# Substitutions in a nanobody against a Bacillus DUF2922 protein

The starting design is a 117-residue nanobody (VHH) that sits across a helix and neighbouring strands of its target, a DUF2922 domain-containing protein from Bacillus. All structures and binding outcomes here are computed, not measured.

Target sequence, possibly one domain of the protein: MTKQQYTYQVTFYLSDGKEISGRVTRDEDIGTCLNTLQDLIKNSKTICIPKIGTVIRTKYITHVKIIEVKNEND

Starting design: EVQLVESGGGLVQPGRSLTLSCAASGFFNQNIENGWYRQAPGKQRELVAAIVATYTNAADSVKGRFTISRDNAKNSIYLQMNSLRPEDTALYYCAATDYFDTSRRYWGQGTQVTVSS

Backbone model:
């Protein structure tokens, strides 16, 4: 385990106006994470987020937002 | 339940190639990150290569030599290891991690790769 870890807030915006958000911890910068998310949406029919018990059909995602969370508390 | 079974390890001479396979059960989606990790005696377990959907990465020490791939129809993950060196000797583990919940990581039992004359 030699790489620095980053925490990101990822929000999926759905065509019905709902938002689904979660936090992920990755050892890659935000640009790489954004590229990975773009690839997942392009190449997957569903995205499964077990932590919140949710499966999203990718064709209903309008866009995705990712931001780094740097707060050490809360 | 999630199970990962590695195979393909063995003793090989330096410069040779080897393909590791990992049979996964309980996974059907492409948002799972699959990875190969290795642990040499006296060292910490380190990431060798990972794949999410079609996006791959590899550790600098193996770039250009090792290639990870995934066959979703067979629910299998592969590590093609070329130009093997003695320093690649390690116990190789297949891993599955939920991209969106890294506390959910699953490991196989490992398969031994030994590179020696």
């Amino acid at each position: 385990m030699t790489k620095q870890q980053y925490t990101y807030q990822v929000t999926f915006y759905l065509s019905d106006g709902k938002e689904i958000s979660g936090r992920v911890t990755r050892d890659e910068d935000i640009g790489t994470c954004l590229n990975t998310l773009q690839d997942l949406i392009k190449n997957s029919k569903t995205i499964c987020i077990p932590k919140i018990g949710t499966v999203i059909r990718t064709k209903y995602i309008t866009h995705v937002k990712i931001i780094e969370v740097k707060n050490e508390n809360d | 339940e999630v199970q990962l079974v590695e195979s393909g390890g063995g003793l090989v001479q330096p410069g040779r190639s080897l393909t590791l396979s990992c049979a996964a059960s309980g996974f059907f989606n492409q948002n799972i990150e699959n990875g190969w990790y290795r642990q040499a005696p006296g060292k910490q377990r380190e990431l060798v290569a990972a794949i999410v959907a079609t996006y791959t990465n590899a550790a600098d020490s193996v770039k250009g030599r090792f290639t990870i791939s995934r066959d979703n129809a067979k629910n299998s993950i592969y590590l093609q290891m070329n130009s093997l060196r003695p320093e690649d000797t390690a116990l190789y583990y297949c891993a599955a991690t939920d991209y969106f919940d890294t506390s959910r990581r699953y490991w196989g039992q490992g398969t031994q790769v030994t590179v020696s004359s």

Residues are numbered sequentially along each chain, not by an antibody scheme. In the binder's CDR3 loop, F100 lies among the target's hydrophobic F12, V24, L37, L40, I47 and I49, and Y99 rests against target R26, T36 and L40. Binder D98 and R104 meet target P50, while D101 meets target K51.

CDR2 follows the target helix, with binder V52 against T36 and L40, and binder A53, T54 and Y55 around D39. In CDR1, N31 hydrogen-bonds to the backbone of target C48, and E33 forms a salt bridge with target R26.

## T54R

If the binder is given T54R, it is predicted to bind the target worse. T54 in CDR2 hydrogen-bonds to target D39 through both backbone and side chain. Arginine could in principle pair with that aspartate, but the variant cannot be placed reliably, which suggests that a short hydroxyl side chain fits better. The starting design stays.

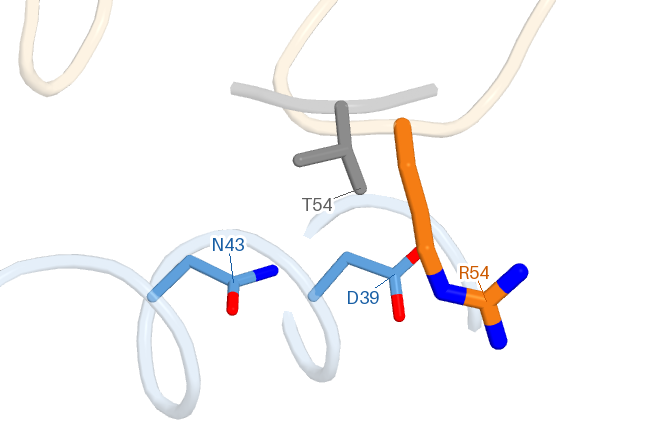
T54R near target D39 and N43, with the old side chain in gray, the new one in orange and target residues in blue. Dashes in these pictures mark polar contacts in a single prediction; some don't hold up in repeat predictions, and the text doesn't count them.

## N29S

What N29S produces is tighter predicted binding. N29 in CDR1 only grazes target C48, and serine makes no lasting contact. Nearby, however, binder N31 gains a hydrogen bond to the backbone of target T46, so the smaller residue may help the loop settle against that strand. N29S is carried forward.

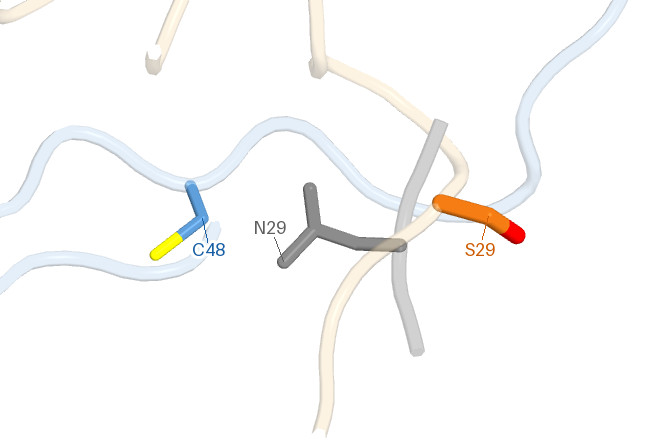
N29S shown with target C48.

## Y99F

With Y99F, the modelled association with the target deteriorates sharply. Y99 lies against target R26, T36 and L40, and although phenylalanine keeps the ring, no dependable binding geometry emerges. The hydroxyl appears to matter, but these packing contacts do not explain why. The best design so far keeps tyrosine.

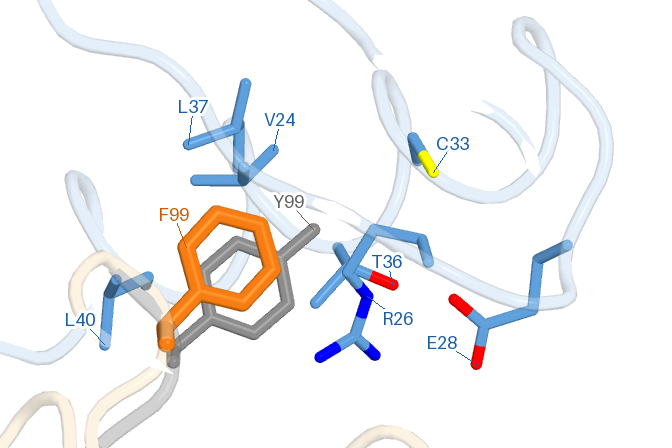
Y99F among target residues including R26, E28, T36 and L40.

## V52F

Given V52F, the binder is expected to bind far worse. V52 in CDR2 fits against T36 and L40 on the target helix. The variant has no well-defined placement, plausibly because a phenyl ring needs more room than the helix leaves. It is set aside.

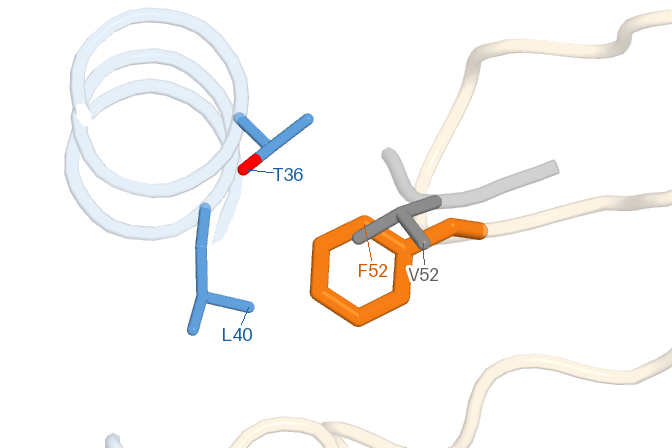
V52F beside target T36 and L40.

## V52S

What V52S produces is much weaker computed binding. Serine is small and polar, a poor replacement for the methyl groups that valine presents to target T36 and L40, and the complex becomes uncertain. Avoiding bulk is apparently not enough, and the position probably needs nonpolar surface too. Valine stays.

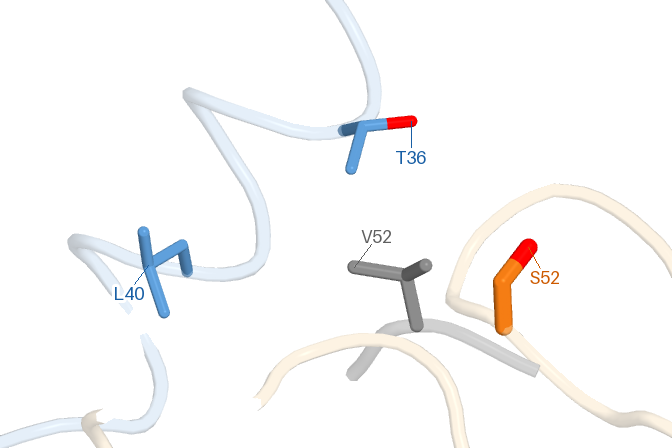
V52S beside target T36 and L40.

## V52Y

With V52Y, the predicted association deteriorates greatly. A large ring replaces valine at target T36 and L40, and no convincing arrangement results. Together with phenylalanine and serine, this points to a need for a compact hydrophobic side chain, and V52 is retained.

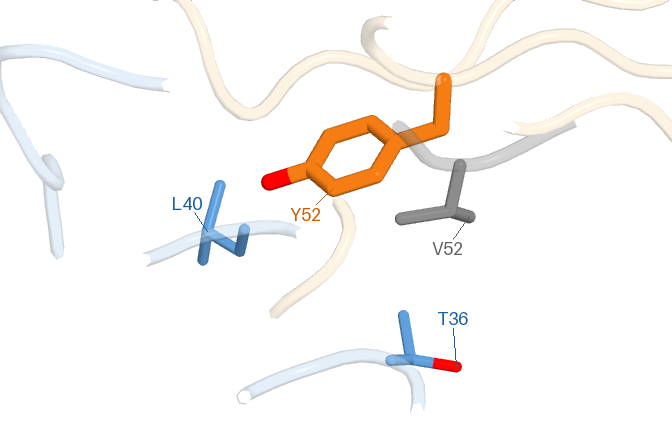
V52Y beside target T36 and L40.

## Y55W

If the binder carries Y55W, it is predicted to bind worse. Y55 in CDR2 leans on target T32, whereas the tryptophan variant cannot be positioned with confidence. The larger indole may be hard to accommodate beside the helix. The substitution is dropped.

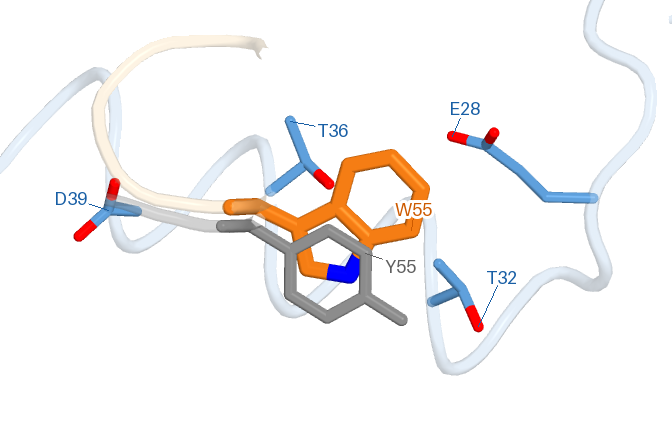
Y55W with target E28, T32, T36 and D39.

## N31S

The computed result of N31S is weaker binding. In the best design so far, N31 hydrogen-bonds to the backbone of target T46 and C48 and touches I47. Serine is shorter and lacks the amide, so it may fail to reach that strand, though the variant's structure is too uncertain to confirm this. It is not kept.

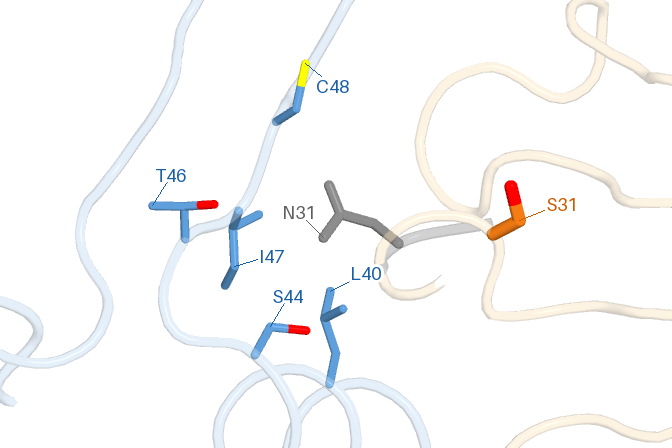
N31S with target L40, S44, T46, I47 and C48.

## D98T

With D98T, the modelled association seems to deteriorate. D98 in CDR3 rests against target P50 without a salt bridge to the target, and the variant has no reliable placement. That contact does not explain the loss, although a branched, neutral residue might reshape the loop. Aspartate stays.

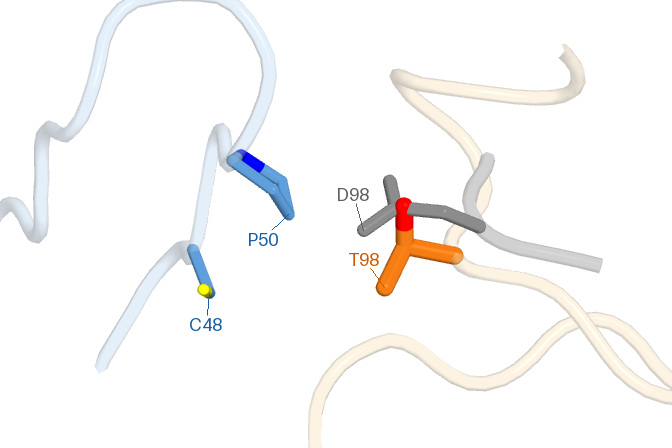
D98T near target C48 and P50.

## N31Q+Y55N

If the binder is given N31Q+Y55N, it is expected to bind the target better. The longer Q31 keeps the hydrogen bond to the backbone of target C48, and trades contacts with T46 and I47 for packing against L40 and C48. At binder position 55, ring contact with target T32 gives way to a hydrogen bond to T36.

The surroundings shift too. Binder T54 and D101 gain packing against target D39 and P50 respectively, while binder V52 and Y99 lose target L40, and F100 loses target I49. Both amides find polar partners, but neither substitution can be credited alone. Both join N29S in the best design so far.

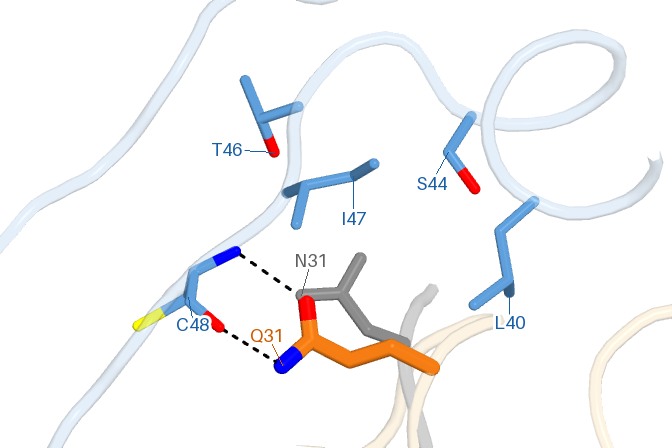
N31Q with target L40, S44, T46, I47 and C48.

## Y99K

What Y99K produces is far weaker predicted binding. Binder Y99 now lies against target V24, R26 and T36 and hydrogen-bonds to E28. Lysine might pair with E28, but it removes the flat ring and brings positive charge toward R26. Either could explain why no trustworthy complex emerges, and tyrosine stays.

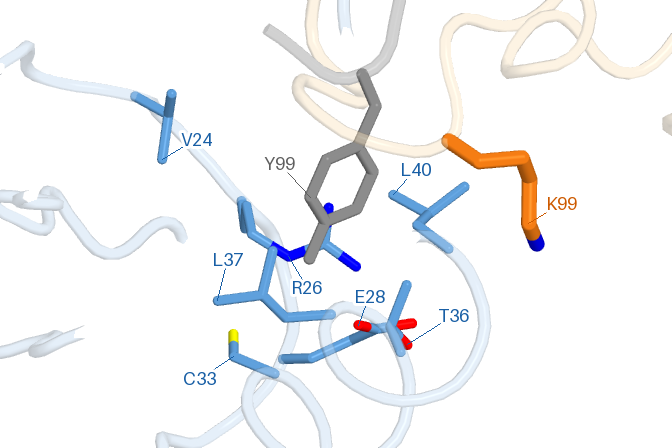
Y99K among target residues including V24, R26, E28 and T36.

## Q31I+Y99F

With Q31I+Y99F, the computed association deteriorates severely. Isoleucine has no amide to offer the backbone of target C48, and phenylalanine has no hydroxyl for target E28. The binder's position becomes uncertain. Since Y99F alone is very damaging in an earlier background, the share due to Q31I is unknown. Neither is kept.

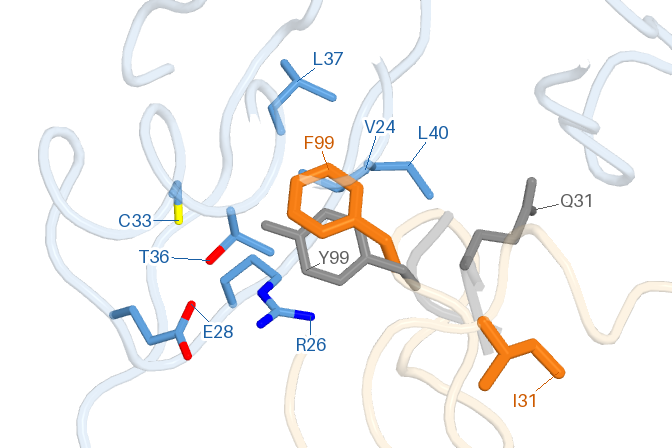
The Q31I+Y99F variant, with target residues including V24, R26, E28, T36 and L40.

## D101S+T102V

Given D101S+T102V, the binder is predicted to bind worse. In CDR3, D101 sits against target P50 and K51, whereas serine only brushes P50. V102 makes fuller contact with target T25 than threonine does, and binder Y99 regains target L40. Losing an acidic residue beside K51 may outweigh those gains, but the two substitutions are not separated. Both are dropped.

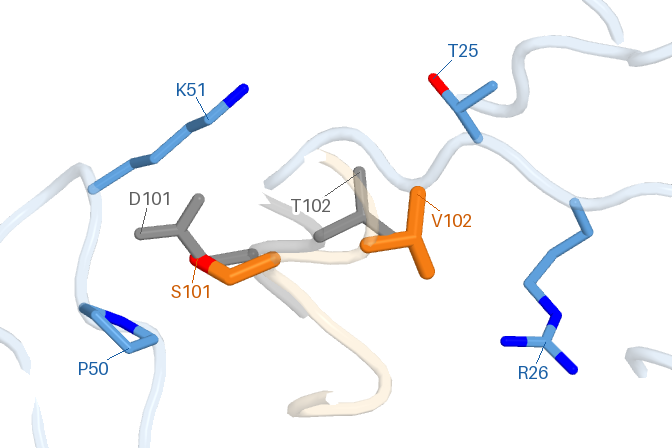
D101S+T102V with target T25, R26, P50 and K51.

## V52Y+T102S

What V52Y+T102S produces is much weaker modelled binding. Beforehand, binder V52 contacts target T36 and binder T102 scarcely reaches target T25; afterwards, no clear bound arrangement is found. The result resembles V52Y alone, so crowding at the helix is a reasonable explanation. The pair is set aside.

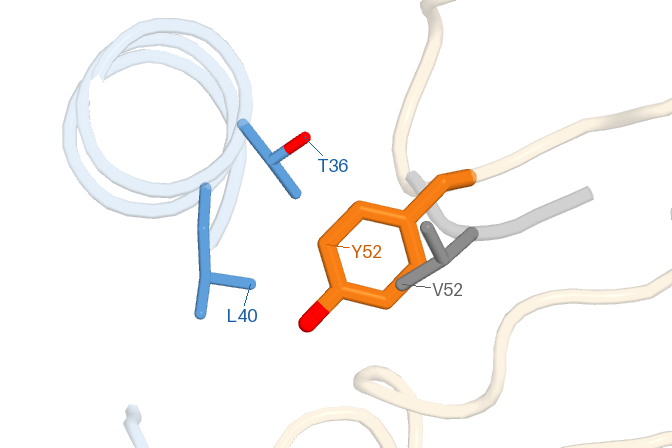
V52Y, from the paired variant, beside target T36 and L40.

## T54S

With T54S, the predicted association seems to hold. Serine keeps a side-chain hydrogen bond to target D39, although threonine's backbone hydrogen bond and packing there are lost. Set beside T54R, this suggests that a short hydroxyl side chain matters more than the methyl group. With no clear gain, the best design so far keeps T54.

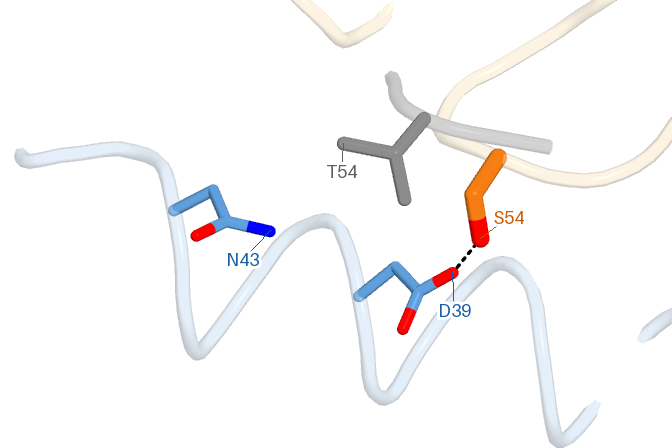
T54S near target D39 and N43.

## N57K

If the binder is given N57K, it is expected to bind the target far better. N57 in CDR2 has no persistent target contact, while the longer, positively charged lysine forms salt bridges with D27 and E28 in a target loop. It also approaches the positive target R26, but attraction to the acidic pair apparently outweighs that repulsion. N57K is carried forward.

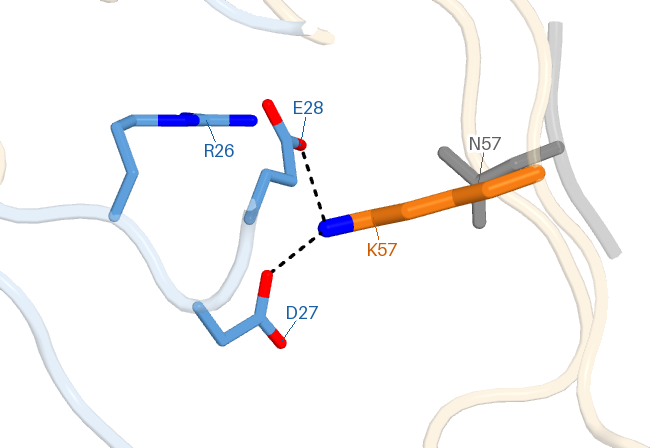
N57K with target R26, D27 and E28.

## Y99I+F100S

The predicted result of Y99I+F100S is far weaker binding. Binder Y99 covers target V24, R26 and T36, and F100 nestles among target F12, V24, L37, L40 and I47. Without these rings the binder has no credible placement, probably because much of the interface's hydrophobic centre is gone. The cost cannot be divided between the substitutions, and neither is kept.

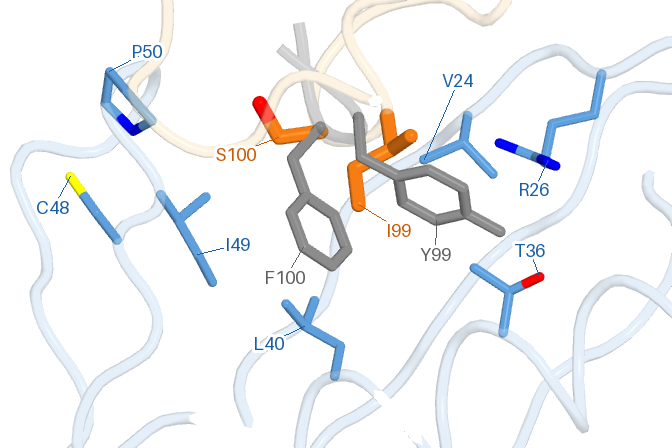
Y99I+F100S with target residues including V24, R26, T36, L40 and I49.

## The final design: N29S+N31Q+Y55N+N57K

The best design overall is predicted to bind far better than the starting design, and its interface is modelled with moderate confidence.

Final sequence: EVQLVESGGGLVQPGRSLTLSCAASGFFSQQIENGWYRQAPGKQRELVAAIVATNTKAADSVKGRFTISRDNAKNSIYLQMNSLRPEDTALYYCAATDYFDTSRRYWGQGTQVTVSS

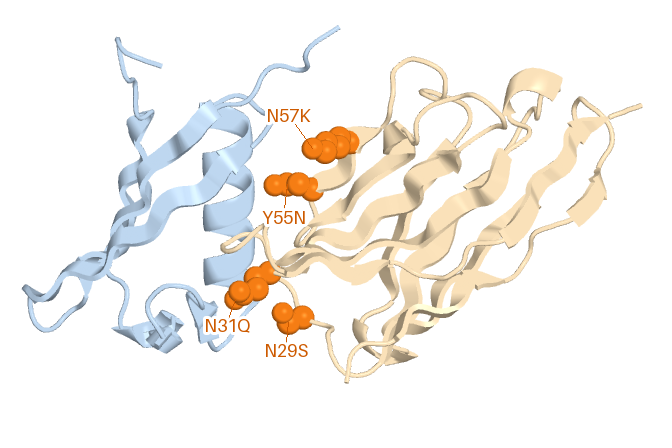
The whole final complex, with the target in pale blue, the binder in pale orange and the side chains that differ from the start as orange spheres.

## What this target wants from a binder

The predictions favor an aromatic centre in CDR3, with F100 in the hydrophobic patch between the target's helix and strands, and Y99 across target V24, R26 and T36. Neither phenylalanine nor lysine can stand in for that tyrosine. The case for F100 rests mainly on its contacts, since it is never changed alone.

Along the target helix, they favor compact side chains: valine at binder position 52, and threonine or serine at 54 to hydrogen-bond with target D39. Binder Q31 and N55 are favored as a pair, reaching the backbone of target C48 and the helix residue T36 respectively. Serine at binder position 29 seems to help indirectly.

Around this centre, they favor complementary charge, above all binder K57 facing target D27 and E28. The salt bridge from binder E33 to target R26 is also present in the final design, though its contribution is untested.

The changes to avoid, on these predictions, are aromatic rings or serine at binder position 52, arginine at 54, tryptophan at 55, serine at 31 and loss of the CDR3 rings. The binder's D98 and D101 are also best left beside target P50 and K51, although the evidence for D101 comes only from a paired substitution.